Antibody substitutions against a Microvirga cupredoxin domain-containing protein

This site posed a problem of mixed chemistry. Aromatic and small side chains on the target's strands lay beside a loop carrying isoleucine and proline, with acidic and basic residues scattered around them. An antibody Fv had to cover the nonpolar surface while accommodating the nearby charges. All structures and binding effects here are a prediction model's presumably reasonable guesses, and none was measured.

Target sequence: MRTFTGRLTACLLATGIGGPTMAQTVSPGPSGAVTPVEIAAETINGDLRCRPPRARLPAEERLELRVVNSSERPVAFAAPKFFNASQIVESGGFTWDIAQDRFVVAPRSTVWVRLQSPVPGEYYYSCFEQGQIPTDSTSGFLIVVPAAR

Starting Fv: VH: DVQLQESGPSLVKPSQTLSLTCSVTGDSITYGVWSWIRKFPGNRLEYMGYVFFDGITNYNPSLKSRISITRDTSKNQYYLDLNSVTTEDTATYYCANISKGYWGQGTLVTVSA VL: DIVLTQSPATLSVTPGNSVSLSCRASQSIRTRLHWYQQKSHESPRLLIKYASKLVSGIPSRFSGSGSGTDFTLSINSVETEDFGMYFCQQSRNLHLTFGGGTKLEIK

Computed backbone of the complex, before any changes:
């Protein structure tokens, strides 16, 4: 049972002075061009639900996908078409499956994937309790929106 | 409207392979989880296995190396192959998306010499 | 395997009366228990999902309750169309299993 640990910016001395909460070094987080996108798994009345059912994100752009598991159960996240069509830059808080298209998010943990998003389209995702079958409430789409430029 | 329709032989001889097709209309098999279930004489239901939206399969351990579930996403069909059948495999076979409550009408397959 | 034991095996009832059908799991399945009705020569019909959630289009005389290992399907004021087989099914793990069924028949 591993919690996601925040990463400090690695290129600075860990000069975390106990005064102000300003981070002196922070783990590599999103670059200034990275757009965060969040999928949340939560328990409502004993049932796992994943939101949003349609998550919009820009096409062909650097972004950070965050998967937040606020439940007491391990959650599998799978988006094979999306990940296979994306260029994965780095990730943290989990271990990829062999096909690099799904992973498990520990209970009460947040994980992240930095990637360049694919061409426009609708990309199915599921986030479901590990060891269970996905349902409509634990599935959705990553809606990759064309550039309007 | 989502419809599932089983097709295949109604009579199969022992030791042969039972092969069934599920044709799906109104929904794409690249979403969700698509399964095969059978009902034996005497009303016992048994899940046989399923294929996930990403092509990963899961099989009932009792059917182990005898079962294969495959799909053709261009035809929106998925398939059951059950090898080396015996009279114990006589049942009504259903294709289904259990989580959505979609079931085919079922097809009776009799295994007899 | 998670074994689901349904009782009674047969339940005779006069239309208009209420009944309760039991499903007991061999280990906790939390609320991952679903109820189906199957009439002769028909496909199973999903009535209740996740122990207590009535499926759209199913009459409100059907209800479900329970969690953990003990689950109940209730039919308030049974109608003649309700006779048939009732199955419970668990989805706690990937190896889905069904109960042996309860036959609801006219008394």
């Amino acid at each position: 049972m591993r919690t996601f640990t925040g990463r400090l910016t690695a290129c600075l001395l860990a000069t975390g002075i106990g005064g102000p909460t300003m981070a002196q070094t922070v783990s590599p987080g999103p670059s200034g061009a990275v757009t965060p996108v969040e999928i949340a798994a939560e328990t409502i009345n004993g049932d796992l639900r994943c939101r949003p059912p349609r998550a919009r994100l820009p096409a062909e752009e650097r972004l950070e996908l965050r998967v937040v598991n606020s439940s007491e159960r391990p959650v599998a996240f799978a988006a094979p078409k999306f990940f296979n069509a994306s260029q994965i830059v780095e990730s943290g808080g989990f271990t990829w499956d062999i096909a690099q298209d799904r992973f498990v998010v520990a209970p009460r943990s947040t994980v992240w994937v930095r990637l360049q998003s694919p061409v426009p389209g609708e990309y199915y995702y599921s986030c479901f309790e590990q060891g269970q079958i996905p349902t409509d409430s634990t599935s959705g789409f990553l809606i990759v929106v064309p550039a309007a430029r | 409207d989502v419809q599932l329709q089983e097709s295949g032989p109604s009579l199969v001889k022992p030791s042969q392979t039972l092969s069934l097709t599920c044709s799906v209309t109104g929904d794409s098999i690249t979403y969700g989880v698509w399964s095969w279930i059978r009902k034996f004489p005497g009303n016992r239901l048994e899940y046989m296995g399923y294929v996930f939206f990403d092509g990963i399969t899961n099989y009932n351990p009792s059917l182990k190396s005898r079962i294969s579930i495959t799909r053709d996403t261009s035809k929106n069909q998925y398939y059951l192959d059950l090898n080396s059948v015996t009279t114990e495999d006589t049942a009504t076979y259903y294709c289904a998306n259990i989580s959505k409550g979609y079931w085919g009408q079922g097809t009776l397959v009799t295994v007899s010499a | 395997d998670i074994v689901l034991t349904q009782s009674p095996a047969t339940l005779s009832v006069t239309p208009g009366n209420s009944v309760s059908l039991s499903c007991r799991a061999s280990q906790s399945i939390r609320t991952r228990l679903h109820w189906y009705q199957q009439k002769s020569h028909e496909s199973p019909r999903l009535l209740i999902k996740y122990a207590s959630k009535l499926v759209s289009g199913i009459p409100s005389r059907f209800s479900g309750s329970g969690s953990g290992t003990d689950f109940t399907l209730s039919i308030n004021s049974v109608e003649t169309e309700d006779f048939g087989m009732y199955f419970c099914q668990q989805s706690r793990n990937l190896h889905l299993t069904f109960g042996g069924g309860t036959k609801l028949e006219i008394k």

HC and LC mark heavy- and light-chain residues, and residues without a prefix belong to the target. Numbering is sequential along each chain and follows no antibody scheme. Each trial was compared with the template, the best design up to that point.

Trial 1 made HC F52H/S99G. In CDR-H2, HC Phe52 had rested on the target's Phe128 and Pro134, while HC Ser99 in CDR-H3 had grazed Pro134 and Thr135. The pair was predicted to weaken binding, and no reliable pose emerged. Histidine may have been too polar for this patch, or glycine may have loosened the loop.

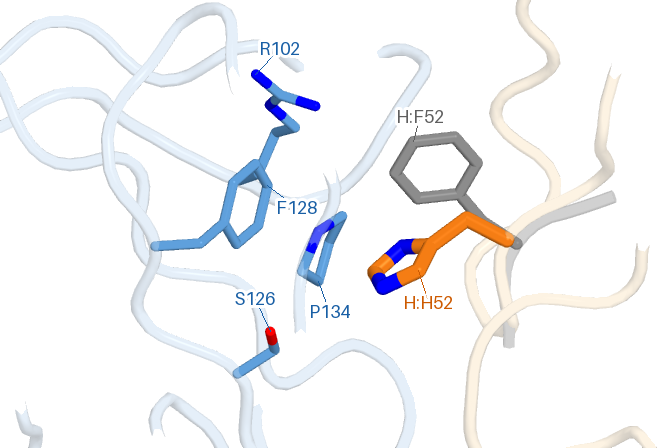
HC F52H is shown near Phe128 and Pro134, with the old side chain gray, the new one orange and target residues blue. Only one of the repeated predictions is pictured each time, with dashes for its possible hydrogen bonds; the text goes by what most predictions agree on, which may be fewer bonds.

Trial 2 introduced HC Y31I/G32Y in CDR-H1, where HC Tyr31 had lain against Tyr124 and Phe141 and the backbone of HC Gly32 had hydrogen-bonded to Tyr124. The result was a large predicted gain, and this became the template. The isoleucine kept both aromatic partners, while the new tyrosine packed on Tyr124 and Ser139, plausibly covering surface that glycine left bare. Hydrogen bonds also appeared from HC Thr30 to Lys81 and from HC Ser99 to the Pro134 backbone. The two substitutions shared the credit.

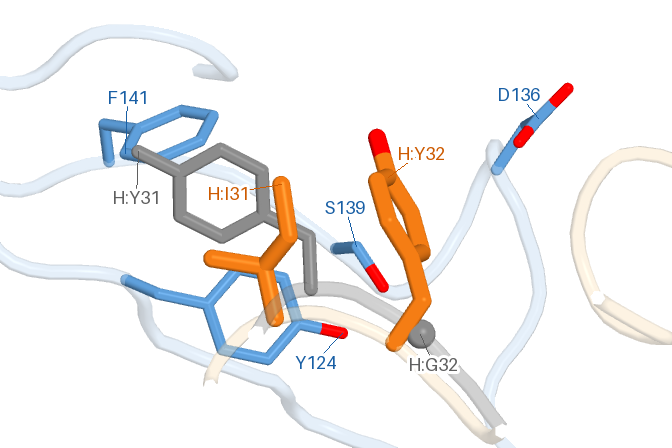
HC Y31I/G32Y is shown with Tyr124, Ser139 and Phe141.

Trial 3 combined HC Y32P with LC K53R. HC Tyr32 had covered Tyr124 and Ser139, and LC Lys53 in CDR-L2 had formed a salt bridge with Asp47. The modelled interaction became much weaker, leaving the docking uncertain. Proline was the likelier cause, since it removes the aromatic ring and constrains the backbone, whereas arginine preserves the charge.

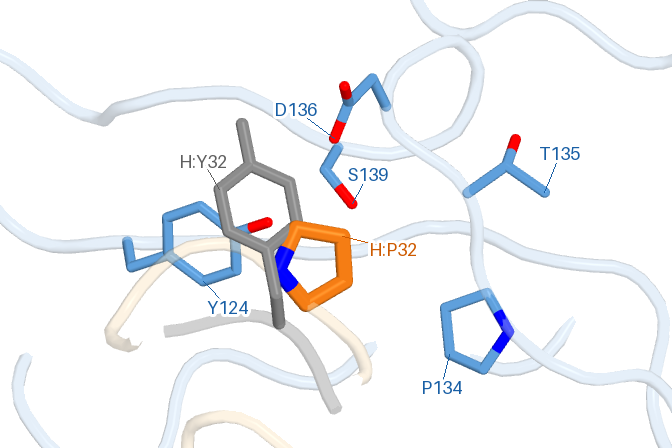
HC Y32P is shown beside Tyr124 and Ser139.

Trial 4 tested HC F53G/D54Y with LC K49F. In CDR-H2, HC Phe53 had touched Ala78, Pro80, Tyr124, Ser126, Phe128 and Pro134. HC Asp54 had formed a salt bridge with Arg102, and the framework residue LC Lys49 another with Asp136. This was computed to be strongly unfavorable. The complex could not be placed with confidence, probably because a well-surrounded ring and both charges disappeared together.

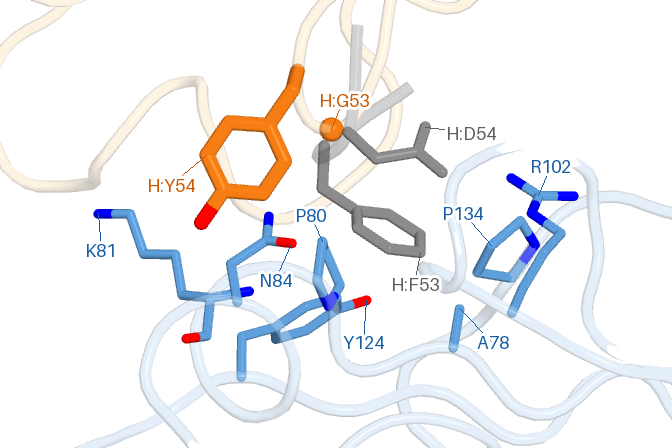
HC F53G/D54Y is laid onto the template's pose near Ala78, Pro80, Arg102 and Tyr124.

Trial 5 paired HC S99T with LC R92K. HC Ser99 had hydrogen-bonded to the Pro134 backbone, and LC Arg92 in CDR-L3 had bonded through its backbone to Gln132 while sitting near the like-charged Arg73. The variant was a better predicted binder and was carried forward. Threonine traded the hydrogen bond for packing on Thr135, and lysine kept the Gln132 bond without crowding Arg73. Added packing, reduced repulsion or both could have helped.

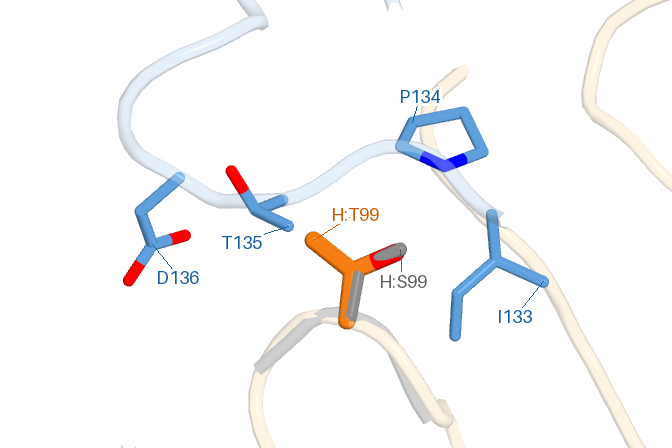
HC S99T is shown beside Ile133, Pro134 and Thr135.

Trial 6 brought together HC F52W/K100R and LC S91D. HC Phe52 had packed on Phe128, Ile133 and Pro134, HC Lys100 in CDR-H3 had paired with Asp136, and LC Ser91 in CDR-L3 had brushed Ile133. The set was predicted to strengthen binding and became the template. Tryptophan kept the same partners, arginine kept the salt bridge, and aspartate made only light contact, while LC Tyr50 gained a hydrogen bond to Thr135. The larger indole may have covered the nonpolar patch more fully, though its effect was not isolated.

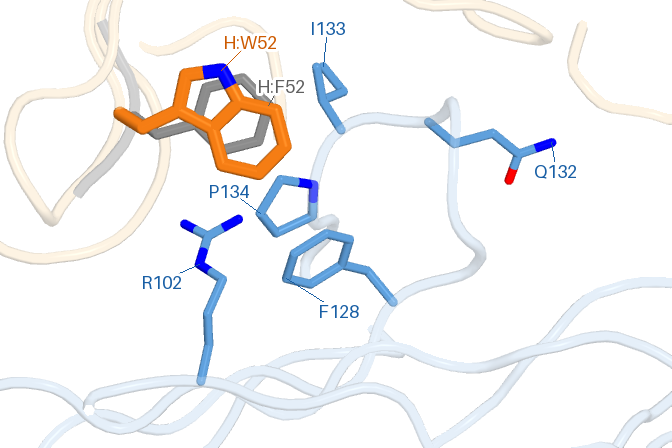
HC F52W is shown with Phe128, Ile133 and Pro134.

Trial 7 made HC F53E/I56L and LC Y50L. HC Phe53 had sat among Ala78, Pro80, Tyr124, Ser126 and Pro134, HC Ile56 had skimmed Arg102, and LC Tyr50 in CDR-L2 had packed and hydrogen-bonded against Thr135. A large predicted loss followed. Glutamate bonded to Ser126 but gave up Ala78 and Pro134, and HC Tyr32 lost its backbone bond to Tyr124. HC Leu56 stayed peripheral, and LC Leu50 lay against Asp47. Placing a carboxylate in largely nonpolar surroundings was probably costly.

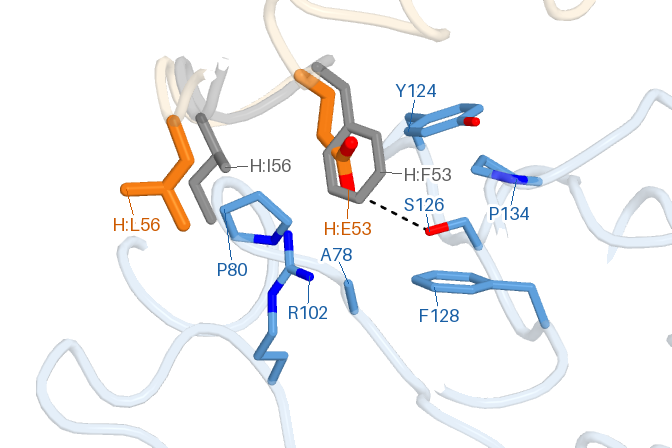
HC F53E/I56L is shown with Ala78, Pro80, Arg102, Tyr124 and Ser126.

Trial 8 tried LC T31S/Y50H. LC Thr31 in CDR-L1 had hydrogen-bonded to Asp47, and LC Tyr50 to Thr135. Predicted binding was essentially unchanged, so the template stayed. Serine only grazed Asp47, and histidine packed on Thr135 without bonding to it, suggesting that neither hydrogen bond contributed much.

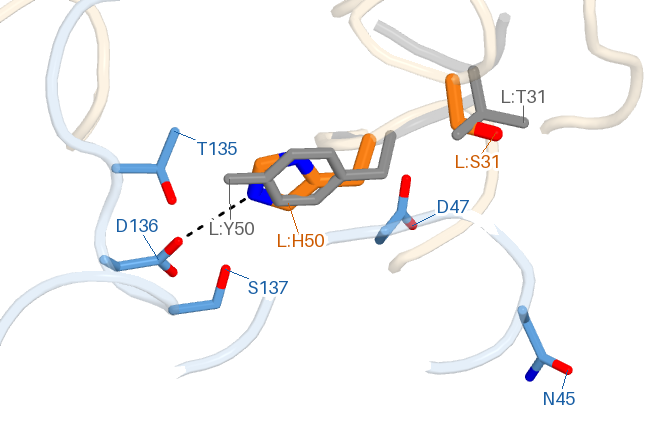
LC T31S/Y50H is shown near Asp47 and Thr135.

Trial 9 joined HC F53Y/D54Q to LC R30N. HC Phe53 had occupied its site between Pro80 and Tyr124, HC Asp54 had paired with Arg102, and LC Arg30 in CDR-L1 with Glu129. The variant was a far poorer predicted binder. Tyrosine left Tyr124, Ser126 and Pro134 and bonded to the Gln100 backbone, while glutamine bonded to Asp101. Both salt bridges vanished, as did that from HC Arg100 to Asp136. The new hydrogen bonds apparently could not repay the displaced ring and lost charge pairs.

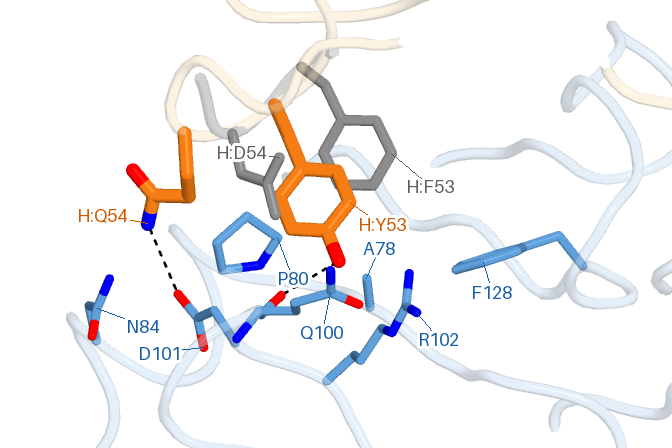
HC F53Y/D54Q is shown with Pro80, Gln100, Asp101 and Arg102.

Trial 10 tested HC Y32Q/T99Y. HC Tyr32 had packed on Tyr124 and Ser139, and HC Thr99 on Ile133 and Thr135. The substitutions were computed to be unfavorable. Glutamine held Tyr124 but missed Ser139, and the new tyrosine exchanged Ile133 for Asp136. HC Phe53 also lost Pro134, so the fit against the target loop may have loosened.

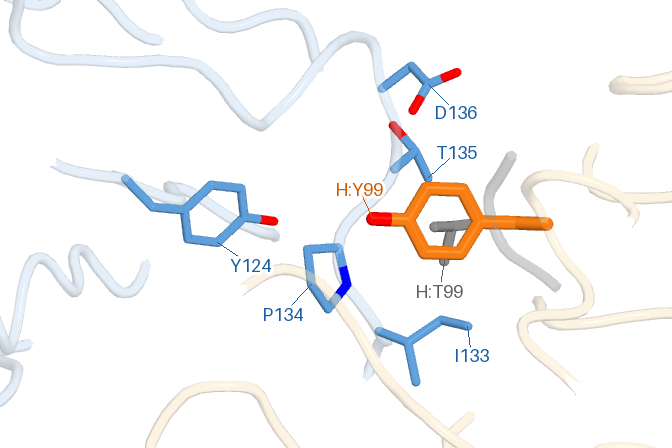
HC T99Y is shown beside Ile133, Thr135 and Asp136.

Trial 11 made HC I31N/Y32S and LC R30S. The HC residues had together covered Tyr124, Ser139 and Phe141, and LC Arg30 had paired with Glu129. The modelled interaction got weaker. Asparagine still touched both aromatics, but HC Ser32 kept only its backbone bond to Tyr124, and LC Ser30 had no lasting contact. Reduced nonpolar coverage and the missing salt bridge were both plausible causes.

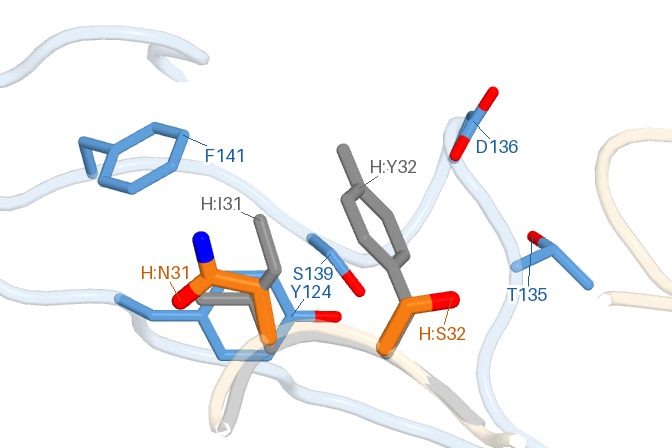
HC I31N/Y32S is shown with Tyr124, Ser139 and Phe141.

Trial 12 combined HC V33M in CDR-H1 with LC L96V in CDR-L3. HC Val33 had rested on Pro134, and LC Leu96 on Ile133. The outcome was a predicted loss. Methionine reached both target residues, but the shorter LC Val96 no longer held Ile133, nor did HC Thr99. Methionine's extra reach seemingly failed to replace that packing.

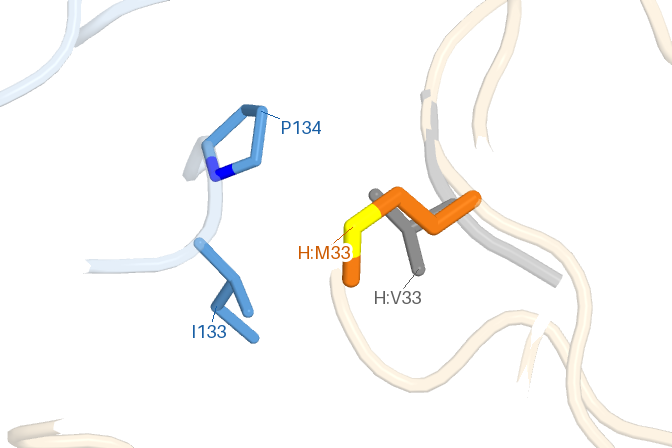
HC V33M is shown next to Ile133 and Pro134.

Trial 13 introduced HC Y50W/F53E/R100K. HC Tyr50 in CDR-H2 had touched Ile133, HC Phe53 had spanned the strands and Pro134, and HC Arg100 had paired with Asp136. These changes were predicted to weaken binding greatly. Tryptophan and lysine preserved their predecessors' contacts, whereas glutamate again bonded to Ser126 and lost Ala78 and Pro134. HC Tyr32 again lost its Tyr124 bond, a repetition that pointed toward HC F53E.

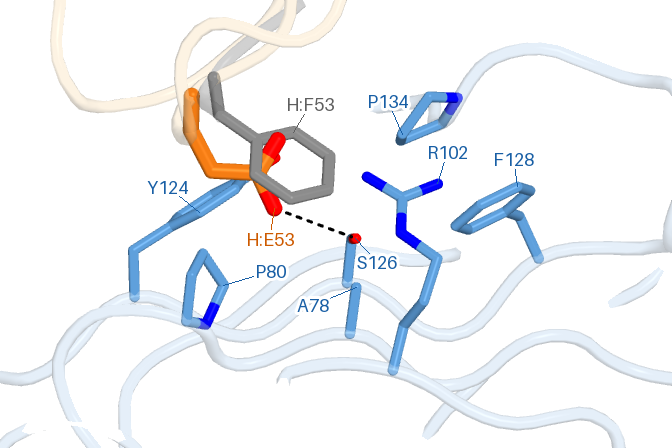
HC F53E is shown among Ala78, Pro80, Tyr124, Ser126 and Pro134.

Trial 14 paired HC Y50I with LC D91Y. HC Tyr50 had packed on Ile133, while LC Asp91 had lightly touched Gln132, Ile133 and Thr135. The modelled interaction held about level, and the template was retained. Isoleucine made scant contact with Ile133 and the HC Arg100 salt bridge disappeared. New packing on Thr135 by LC Tyr91 and HC Tyr32, and on Ile133 by HC Val33, may have compensated.

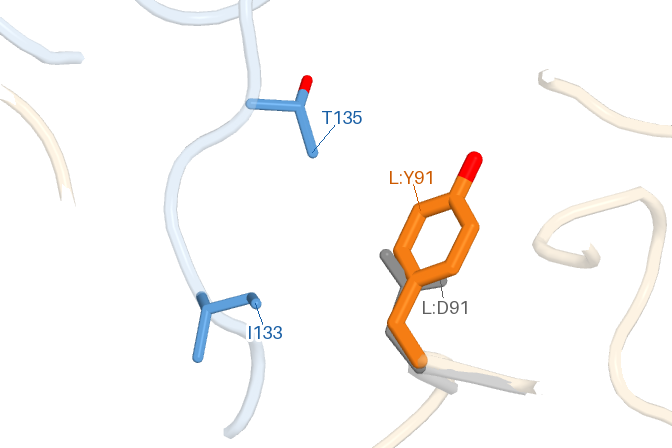
LC D91Y is shown near Ile133 and Thr135.

Trial 15 made LC Y50D/K53R. LC Tyr50 had engaged Thr135, while LC Lys53 by then had no persistent partner. The variant was a comparable predicted binder and was not adopted. Neither new residue held a steady contact, suggesting that this part of CDR-L2 mattered little.

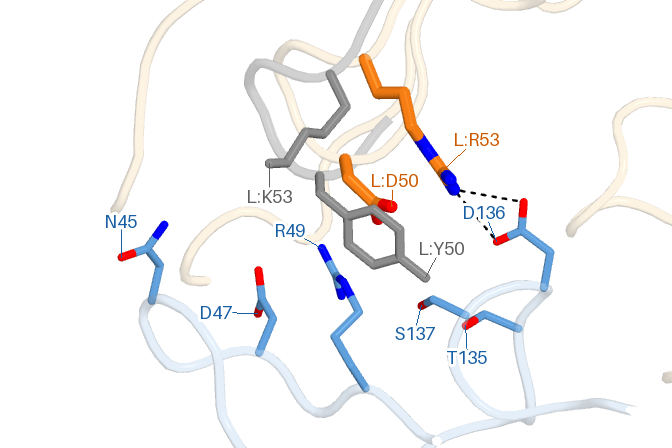
LC Y50D/K53R is shown near Asp47, Arg49 and Thr135.

Trial 16 tested HC F53E with LC L96D, replacing the ring between Pro80 and Tyr124 and the leucine on Ile133. The combination was computed to be highly unfavorable and gave no trustworthy pose. Both substitutions put negative charge at nonpolar contacts, where shedding water would presumably be expensive.

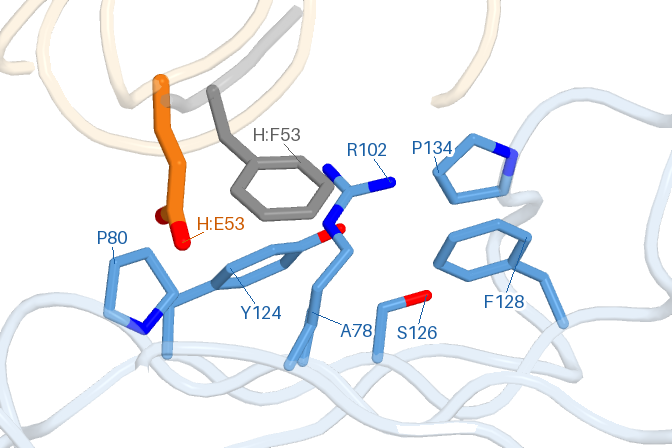
HC F53E is laid onto the template's pose near Ala78, Pro80, Tyr124 and Pro134.

Trial 17 made HC T30I/I31F in CDR-H1. HC Thr30 had packed and hydrogen-bonded against Lys81, and HC Ile31 had lain on Tyr124 and Phe141. A predicted loss resulted. Isoleucine, lacking a hydroxyl, only brushed Lys81 and Tyr124, while phenylalanine reached no new partners. LC Leu94 also lost its backbone bond to Gly131, which the local contacts did not explain.

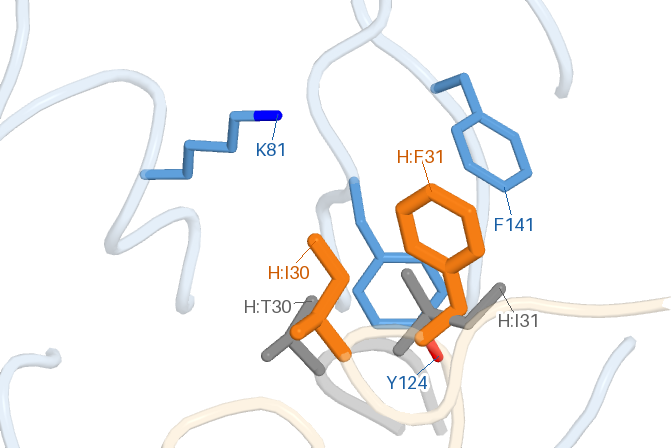
HC T30I/I31F is shown with Lys81, Tyr124 and Phe141.

The best design overall came from trial 6 and carried HC Y31I/G32Y/F52W/S99T/K100R with LC S91D/R92K. It was a far better predicted binder than the starting Fv, with a confidently modelled interface.

Final Fv: VH: DVQLQESGPSLVKPSQTLSLTCSVTGDSITIYVWSWIRKFPGNRLEYMGYVWFDGITNYNPSLKSRISITRDTSKNQYYLDLNSVTTEDTATYYCANITRGYWGQGTLVTVSA VL: DIVLTQSPATLSVTPGNSVSLSCRASQSIRTRLHWYQQKSHESPRLLIKYASKLVSGIPSRFSGSGSGTDFTLSINSVETEDFGMYFCQQDKNLHLTFGGGTKLEIK

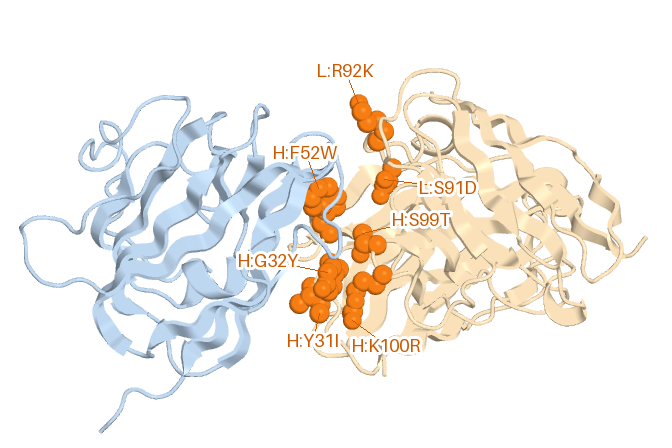
The final complex is shown with the target pale blue, the antibody pale orange and side chains that differ from the start as orange spheres.

The predictions favored nonpolar coverage of the target's strands and its Ile133–Pro134 loop, although substitutions always came in groups, so single-position preferences remain inferences. The clearest was for phenylalanine at HC 53, among Ala78, Pro80, Tyr124, Ser126 and Pro134. Every variant replacing it, even with tyrosine, showed a large predicted loss. The favored neighbors were isoleucine at HC 31 and tyrosine at HC 32 over Tyr124, with tryptophan at HC 52 over Phe128 and Pro134. Compact threonine at HC 99 and leucine at LC 96 completed the packing around Ile133.

Around this core, the favored designs kept a hydroxyl at HC 30 for Lys81, an acid at HC 54 for Arg102, and bases at LC 30 for Glu129 and LC 49 for Asp136. Positions LC 31, 50, 53 and 91 and HC 50 appeared more tolerant. The predictions argued against acids at the nonpolar contacts, proline or smaller polar residues at HC 32, and trading close packing for an extra hydrogen bond.